A nanobody against a bacterial UPF0033 domain-containing protein

The target is a UPF0033 domain-containing protein from Bacteria, and the binder is a nanobody, with each chain numbered sequentially from its first residue.

Target sequence: MSQRHVLDCHRLLCPLPVIRVQDRVAQLAPGDELEAVCTDSGALSDIPAWCRLNGHQVLETRENDGEYVVVLRVGGDPA

Starting nanobody sequence: EVQLVESGGGVVQPGGSLRLSCVASRIISDMYMNAWYRQTPGNQRDWLATIDSSGRTNYADSVKGRFTVSRDNAKNTVYLQMNSLRPEDTALYYCRDVMRNYWGQGTLVTVSS

Folding the sequences together gives this model.
């Protein structure tokens, strides 16, 4: 059963949200989900780009009242 | 395998300027987010400046107004223009590909009279 984790990236500017996502994903297993909650709108482009380069899947993006949320699924399932 | 190469370090007087270069390997086909760091002996690497995929820049307070990061995508090169240099800016300077977590070997900057 996959688990969804929440990562608080409020008031962090580039590059900190992407770095926090990288560090957190390194602790997760393939199939786990991470919800990154950011206030820098650049996160909506940067985190998905990081996912593409590193084999993770973007499940959802949301934006509401200055919050920018990216939900990803950790890839790289070793058989 | 060399993926990032810094250059431009050297010895400069206080108040002087230097321009550092970071050339990315052609294997790195897209430069999404690049950053500059520096390290003094016995300390962790300190973040200085970042340029993201859209060309937006951010700076640490300690260097804001003195350092400028820029990128030339045609040359796969990131620059750090350092002005008004002080002795405390003496350090080994690193560039980083943040998205791929690659680091260069560093270029030494010494600010001394």
């Amino acid at each position: 059963m996959s688990q969804r984790h929440v990562l608080d990236c409020h008031r962090l500017l580039c590059p900190l949200p992407v770095i926090r996502v990288q560090d957190r994903v390194a602790q997760l297993a393939p199939g786990d989900e991470l919800e990154a909650v950011c206030t820098d709108s650049g996160a909506l482009s940067d985190i998905p780009a990081w996912c593409r380069l590193n084999g993770h899947q973007v499940l959802e993006t949301r934006e509401n009242d200055g919050e920018y949320v990216v939900v990803l699924r950790v890839g790289g399932d070793p058989a | 395998e060399v993926q990032l190469v810094e250059s431009g370090g050297g010895v400069v007087q206080p108040g002087g300027s230097l321009r550092l270069s970071c050339v990315a390997s052609r294997i790195i086909s897209d430069m999404y987010m690049n950053a500059w760091y520096r390290q003094t002996p016995g300390n962790q690497r300190d973040w200085l400046a970042t340029i993201d995929s859209s060309g937006r820049t951010n700076y640490a307070d300690s260097v804001k107004g003195r350092f400028t990061v820029s990128r030339d995508n045609a040359k796969n090169t990131v620059y750090l223009q350092m002005n008004s240099l002080r002795p405390e800016d003496t350090a080994l300077y690193y560039c980083r590909d943040v998205m791929r977590n690659y680091w260069g070997q560093g270029t030494l900057v010494t600010v001394s009279s």

The structures and the outcomes described here are all computed by a structural model; they are plausible, but none has been tested by experiment.

The first step was N101R, in CDR3 of the nanobody, and it is predicted to bind worse than the starting design, which was the parent here. N101 had no lasting contact with the target, so there was no interaction to lose at this position. The arginine brought a long, positively charged side chain, but the model could not settle on a position for it. The contacts do not explain the loss. The parent stayed as it was.

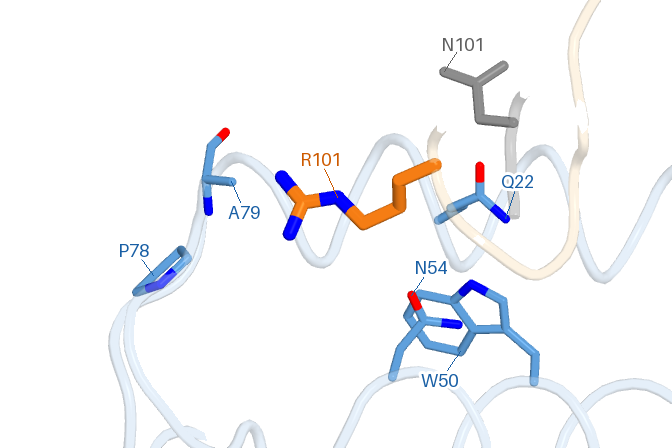
Close-up of N101R, with target residues Q22, W50, N54, P78 and A79; the old side chain is gray, the new one orange and the target's residues blue. Here and below, any dashes link polar atoms that lie close in one sampled model; some don't hold up in repeat predictions, and the text doesn't count them.

Next came M99Y, also in CDR3, and this change too is predicted to weaken binding relative to the starting design. M99 lay against V18, D46, W50 and L53 of the target, a largely nonpolar group. Tyrosine is bulkier, more rigid and carries a polar hydroxyl, and the model gave it no reliable placement. A likely reason for the loss is that the slim, flexible methionine suits this patch better than a ring does. The starting design remained the parent.

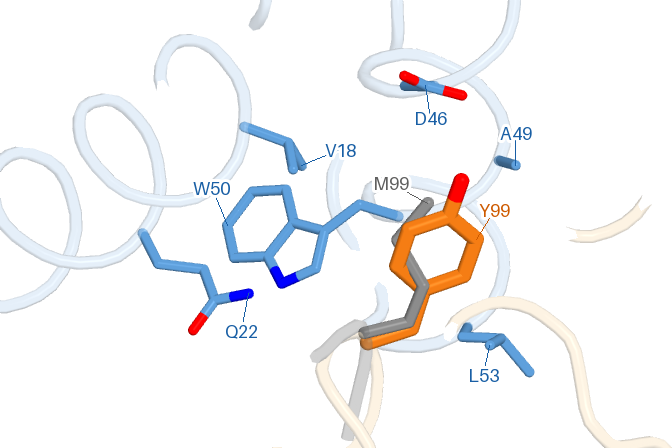
Close-up of M99Y, with target residues V18, Q22, D46, A49, W50 and L53.

The following step returned to position 101 with N101G, and it comes out behind the starting design in the prediction. Where arginine had added bulk and charge, glycine removed the side chain altogether. The asparagine had not been touching the target steadily, and the model was unsure of the loop around the glycine, so the contacts again leave the result unexplained. N101 was kept.

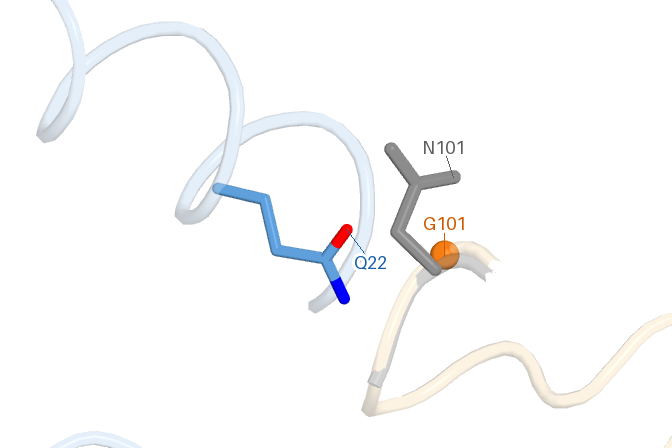
Close-up of N101G, with target residue Q22.

R100G, one position earlier in CDR3, is likewise predicted to bind worse than the starting design. R100 made only slight contact with L53 of the target. Glycine has no side chain with which to make even that contact, and its position was not predicted with confidence. Losing the small contact may account for part of the drop, though it looks too minor to be a firm explanation. The parent was still the starting design.

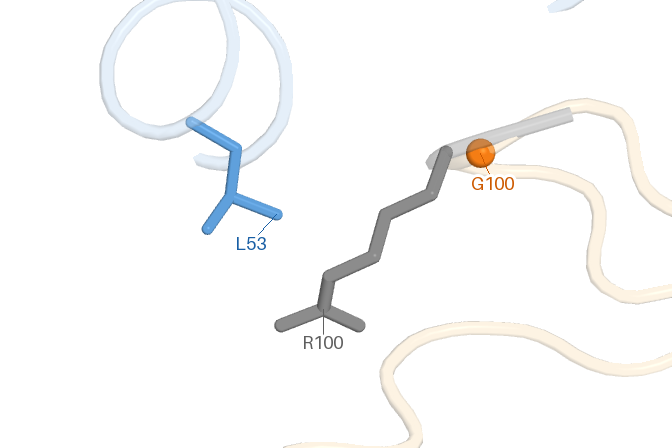
Close-up of R100G, with target residue L53.

The next step moved to CDR2 with D52T, and it is predicted to strengthen binding by a large margin over the starting design. D52 had been sitting near D46 of the target, two negative charges close together. Threonine is uncharged, and it made only light contact with C14 and D46 of the target. Meanwhile the nanobody's R56 moved its salt bridge from D40 of the target to D46. The probable reason for the gain is that the repulsion between the two acids was gone. This design, carrying T52, became the new parent.

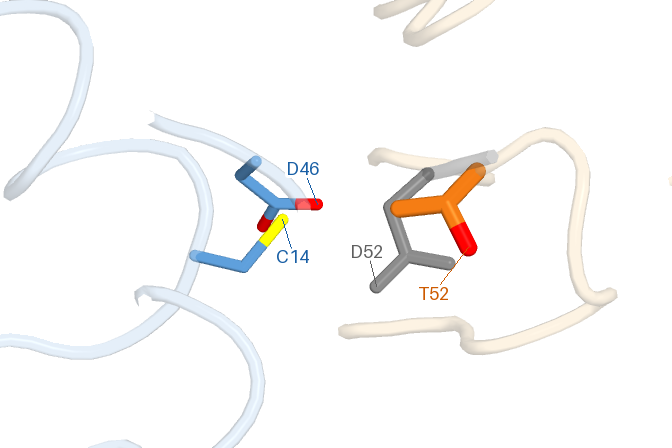
Close-up of D52T, with target residues C14 and D46.

Against that parent, V98F in CDR3 is predicted to bind far worse. V98 packed its side chain against P15 and I19 of the target, while its backbone made a hydrogen bond to Q22. Phenylalanine is also nonpolar, but much larger, and the model found no dependable position for it. The likely trouble is size: a spot that holds a valine may not have room for an aromatic ring. The parent with T52 was retained.

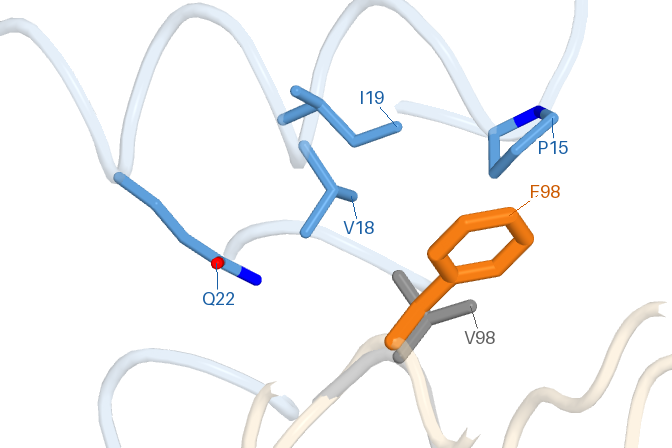
Close-up of V98F, with target residues P15, V18, I19 and Q22.

R56N, in CDR2, also falls far behind the parent in the prediction. R56 had been forming the salt bridge to D46 of the target. Asparagine has no charge and is shorter, and it made no lasting contact. Other parts of the interface adjusted: the nanobody's Y32 gained a hydrogen bond to D46 and its R96 one to Q22, while T50 lost its packing on C14. These new hydrogen bonds evidently did not compensate, and the missing salt bridge is the most natural explanation. R56 was kept.

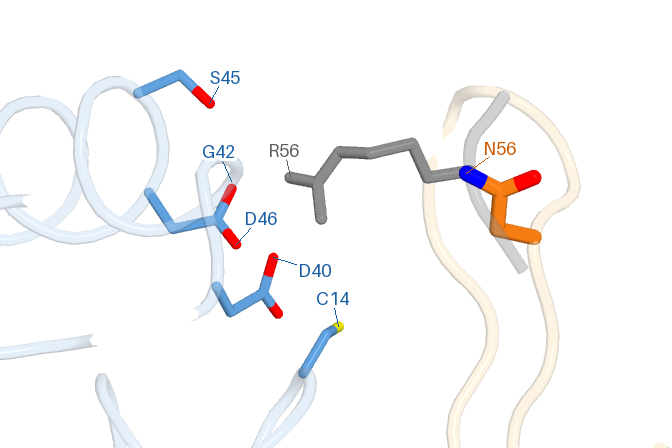
Close-up of R56N, with target residues C14, D40, G42, S45 and D46.

The same arginine was then replaced with a nonpolar residue, R56L, and this is predicted to weaken binding greatly as well. Leucine keeps some bulk but cannot pair with the acidic D46 of the target, and its placement was uncertain. Taken with the asparagine result, this suggests that the positive charge matters here, since neither a polar nor a greasy neutral side chain could stand in for it. The parent did not change.

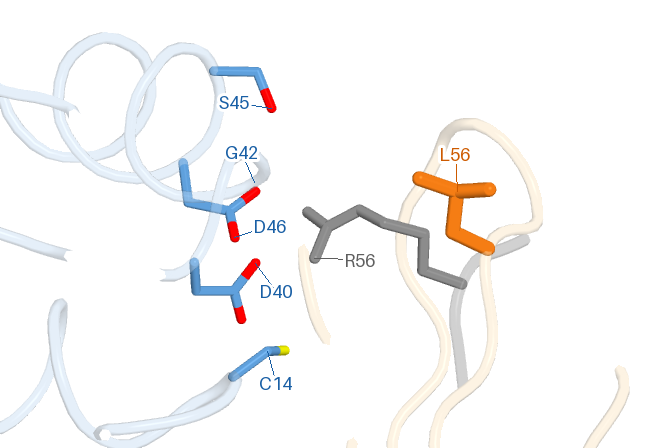
Close-up of R56L, with target residues C14, D40, G42, S45 and D46.

In CDR3, R96I was another change predicted to bind far worse than the parent. R96 had only grazed I19 of the target. One might expect an isoleucine to sit well beside another isoleucine, yet I96 made no steady contact, and the nanobody's M99 lost its packing on L53. That second loss may contribute, but the contacts do not fully account for so large a drop. R96 stayed in place.

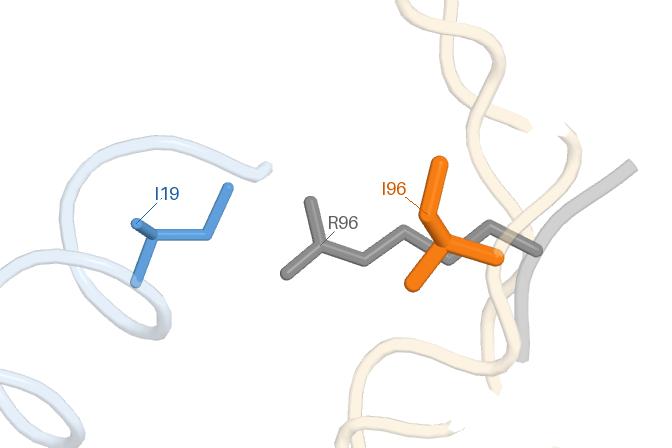
Close-up of R96I, with target residue I19.

Position 98 came up again with V98S, which is predicted to be much the weaker binder beside the parent. Serine is smaller than valine and polar, a poor match for the nonpolar surfaces of P15 and I19 on the target, which is the probable reason for the loss. The model could not place it with assurance, so it is unclear whether the backbone hydrogen bond to Q22 survived. Valine was kept.

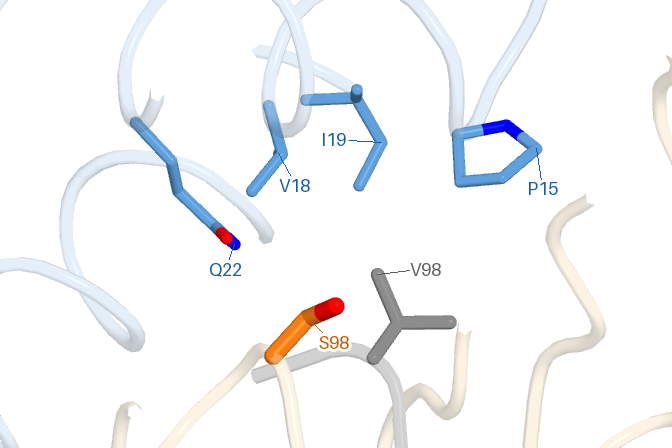
Close-up of V98S, with target residues P15, V18, I19 and Q22.

Y32F, in CDR1, comes out behind the parent in the prediction, though not drastically. The change removes only the tyrosine's hydroxyl group. Y32 had packed on L53 of the target, and F32 did the same, so the listed contacts were identical before and after and offer no reason for the decline. Tyrosine remained at position 32.

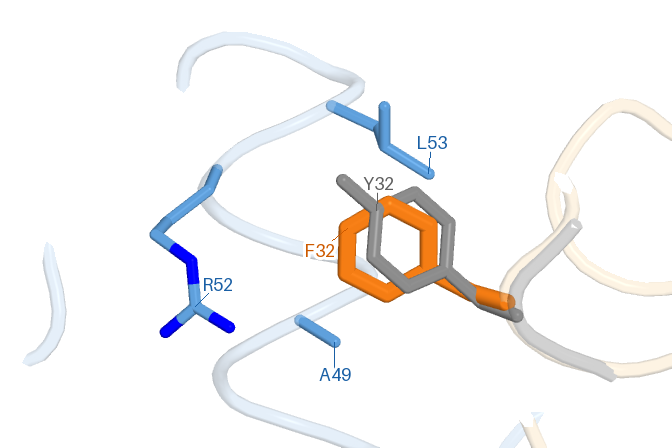
Close-up of Y32F, with target residues A49, R52 and L53.

Next to it in CDR1, M33L is predicted to weaken binding severely. M33 rested against C14, P15 and D46 of the target. Leucine is nonpolar too, but shorter and branched, and its pose was not predicted reliably. It seems likely that the longer, unbranched methionine fills this space in a way leucine cannot. M33 was kept, and the parent was still the design with T52.

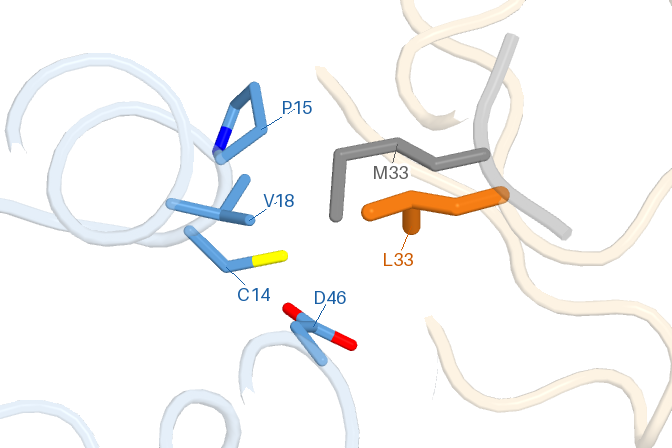
Close-up of M33L, with target residues C14, P15, V18 and D46.

The run then came back to position 32 with Y32I, which is predicted to bind better than the parent, by a clear though not dramatic margin. Y32 had packed on L53 of the target; I32 packed on both L53 and A49. The nanobody's M99 gave up its contact with V18 in exchange. Since phenylalanine had not helped, losing the hydroxyl is not enough by itself; a compact, nonaromatic side chain probably suits this small nonpolar patch better. The new parent carried both T52 and I32.

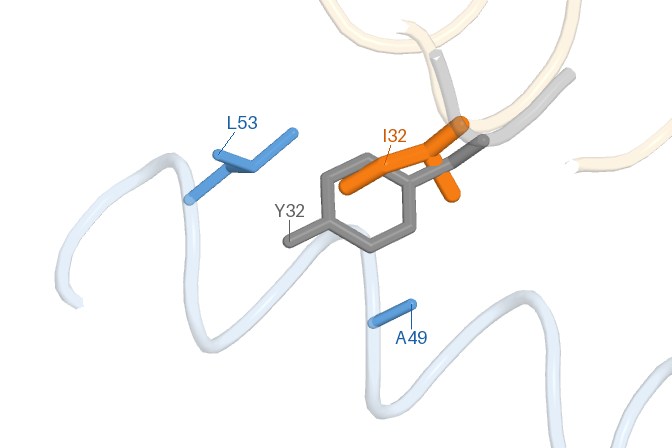
Close-up of Y32I, with target residues A49 and L53.

T50R, in CDR2, is predicted to bind far worse than this new parent. T50 is a small residue that had been packing on C14 and P15 of the target. Arginine is much longer and charged, and the model had no clear idea where to put it. The likely cause is that a large charged group is ill suited to a tight contact with these two residues. T50 was kept.

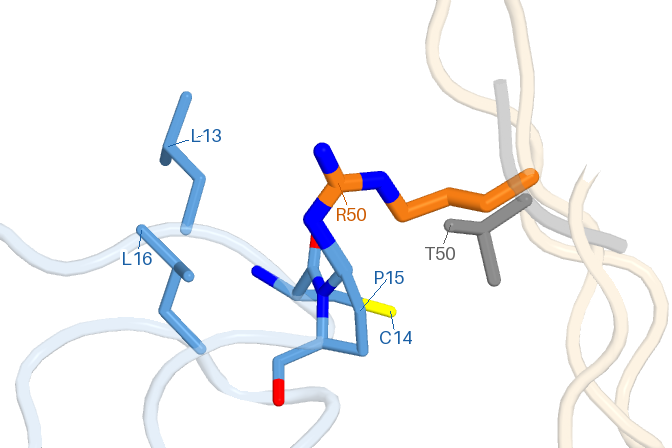
Close-up of T50R, with target residues L13, C14, P15 and L16.

V98A tested a smaller nonpolar side chain at position 98, and it too is predicted to weaken binding heavily. Alanine keeps valine's nonpolar character but has less surface to offer P15 and I19 of the target, and its placement was again uncertain. Lost bulk is the simplest explanation. The parent with T52 and I32 stood.

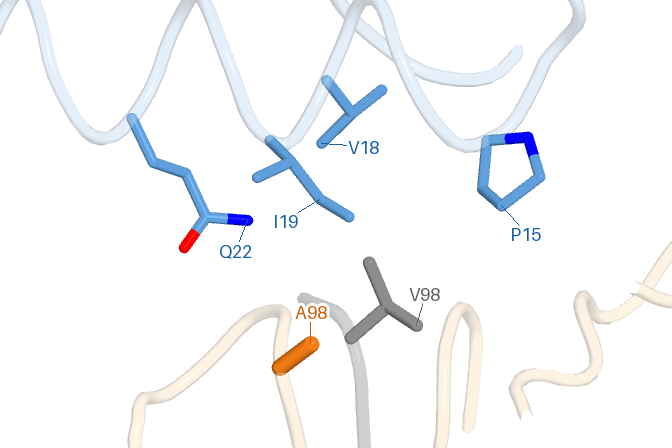
Close-up of V98A, with target residues P15, V18, I19 and Q22.

N58W, in CDR2, falls far short of the parent in the prediction. The side chain of N58 had made a hydrogen bond to the backbone of C14 on the target. Tryptophan packed on C14 instead, the nanobody's R56 gained a salt bridge with D40 of the target, and M99 regained its contact with V18. Despite these added contacts the design was predicted to be much weaker, perhaps because the small polar side chain and its hydrogen bond were gone.

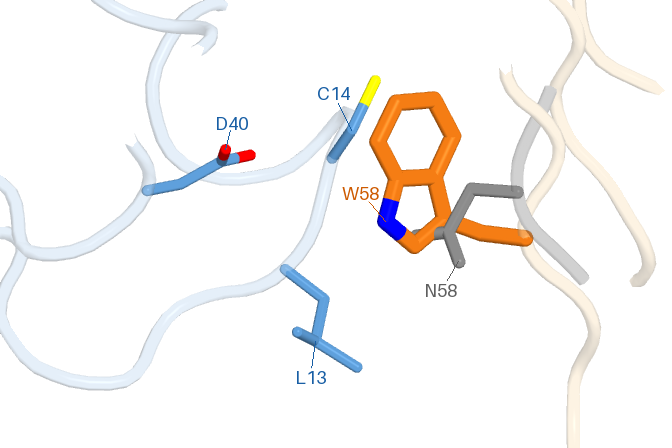
Close-up of N58W, with target residues L13, C14 and D40.

The best design overall was therefore the starting nanobody with D52T and Y32I, predicted to bind far better than the start, with moderate confidence in its modelled interface.

Final nanobody sequence: EVQLVESGGGVVQPGGSLRLSCVASRIISDMIMNAWYRQTPGNQRDWLATITSSGRTNYADSVKGRFTVSRDNAKNTVYLQMNSLRPEDTALYYCRDVMRNYWGQGTLVTVSS

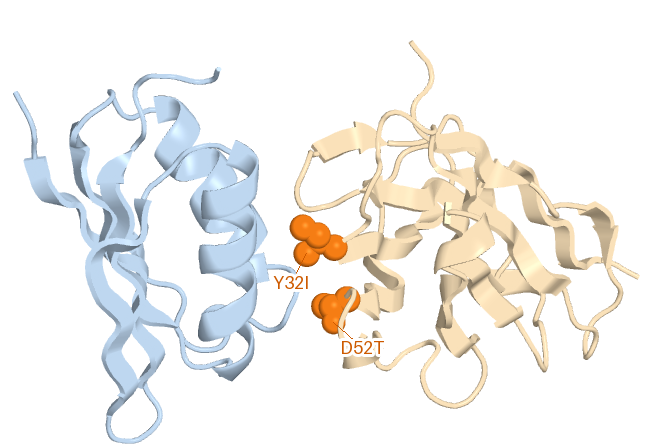
The whole final complex, with the target in pale blue, the binder in pale orange, and the side chains that differ from the start as orange spheres.

What the predictions favor on this target is a nanobody that meets a mostly nonpolar surface with well-sized side chains and answers its acidic residues with positive charge. Position 98 carries much of the interface and appears to want valine: phenylalanine, serine and alanine all fell far behind, pointing to a nonpolar side chain of middling size against P15 and I19. Methionine is favored at 33 and 99, though each was tested with only one replacement. Position 32 did best with isoleucine, packed on A49 and L53, and worse with either aromatic residue.

In CDR2, R56 should stay positively charged to pair with D46 of the target, and an acid at position 52 is best avoided beside that same residue; threonine was the only alternative tried there. T50 and N58 look best left small, with N58 also supplying a hydrogen bond to the backbone of C14, though only one bulky replacement was tried at each. R96, R100 and N101 are also better left alone in the prediction, but their contacts give only a weak account of why.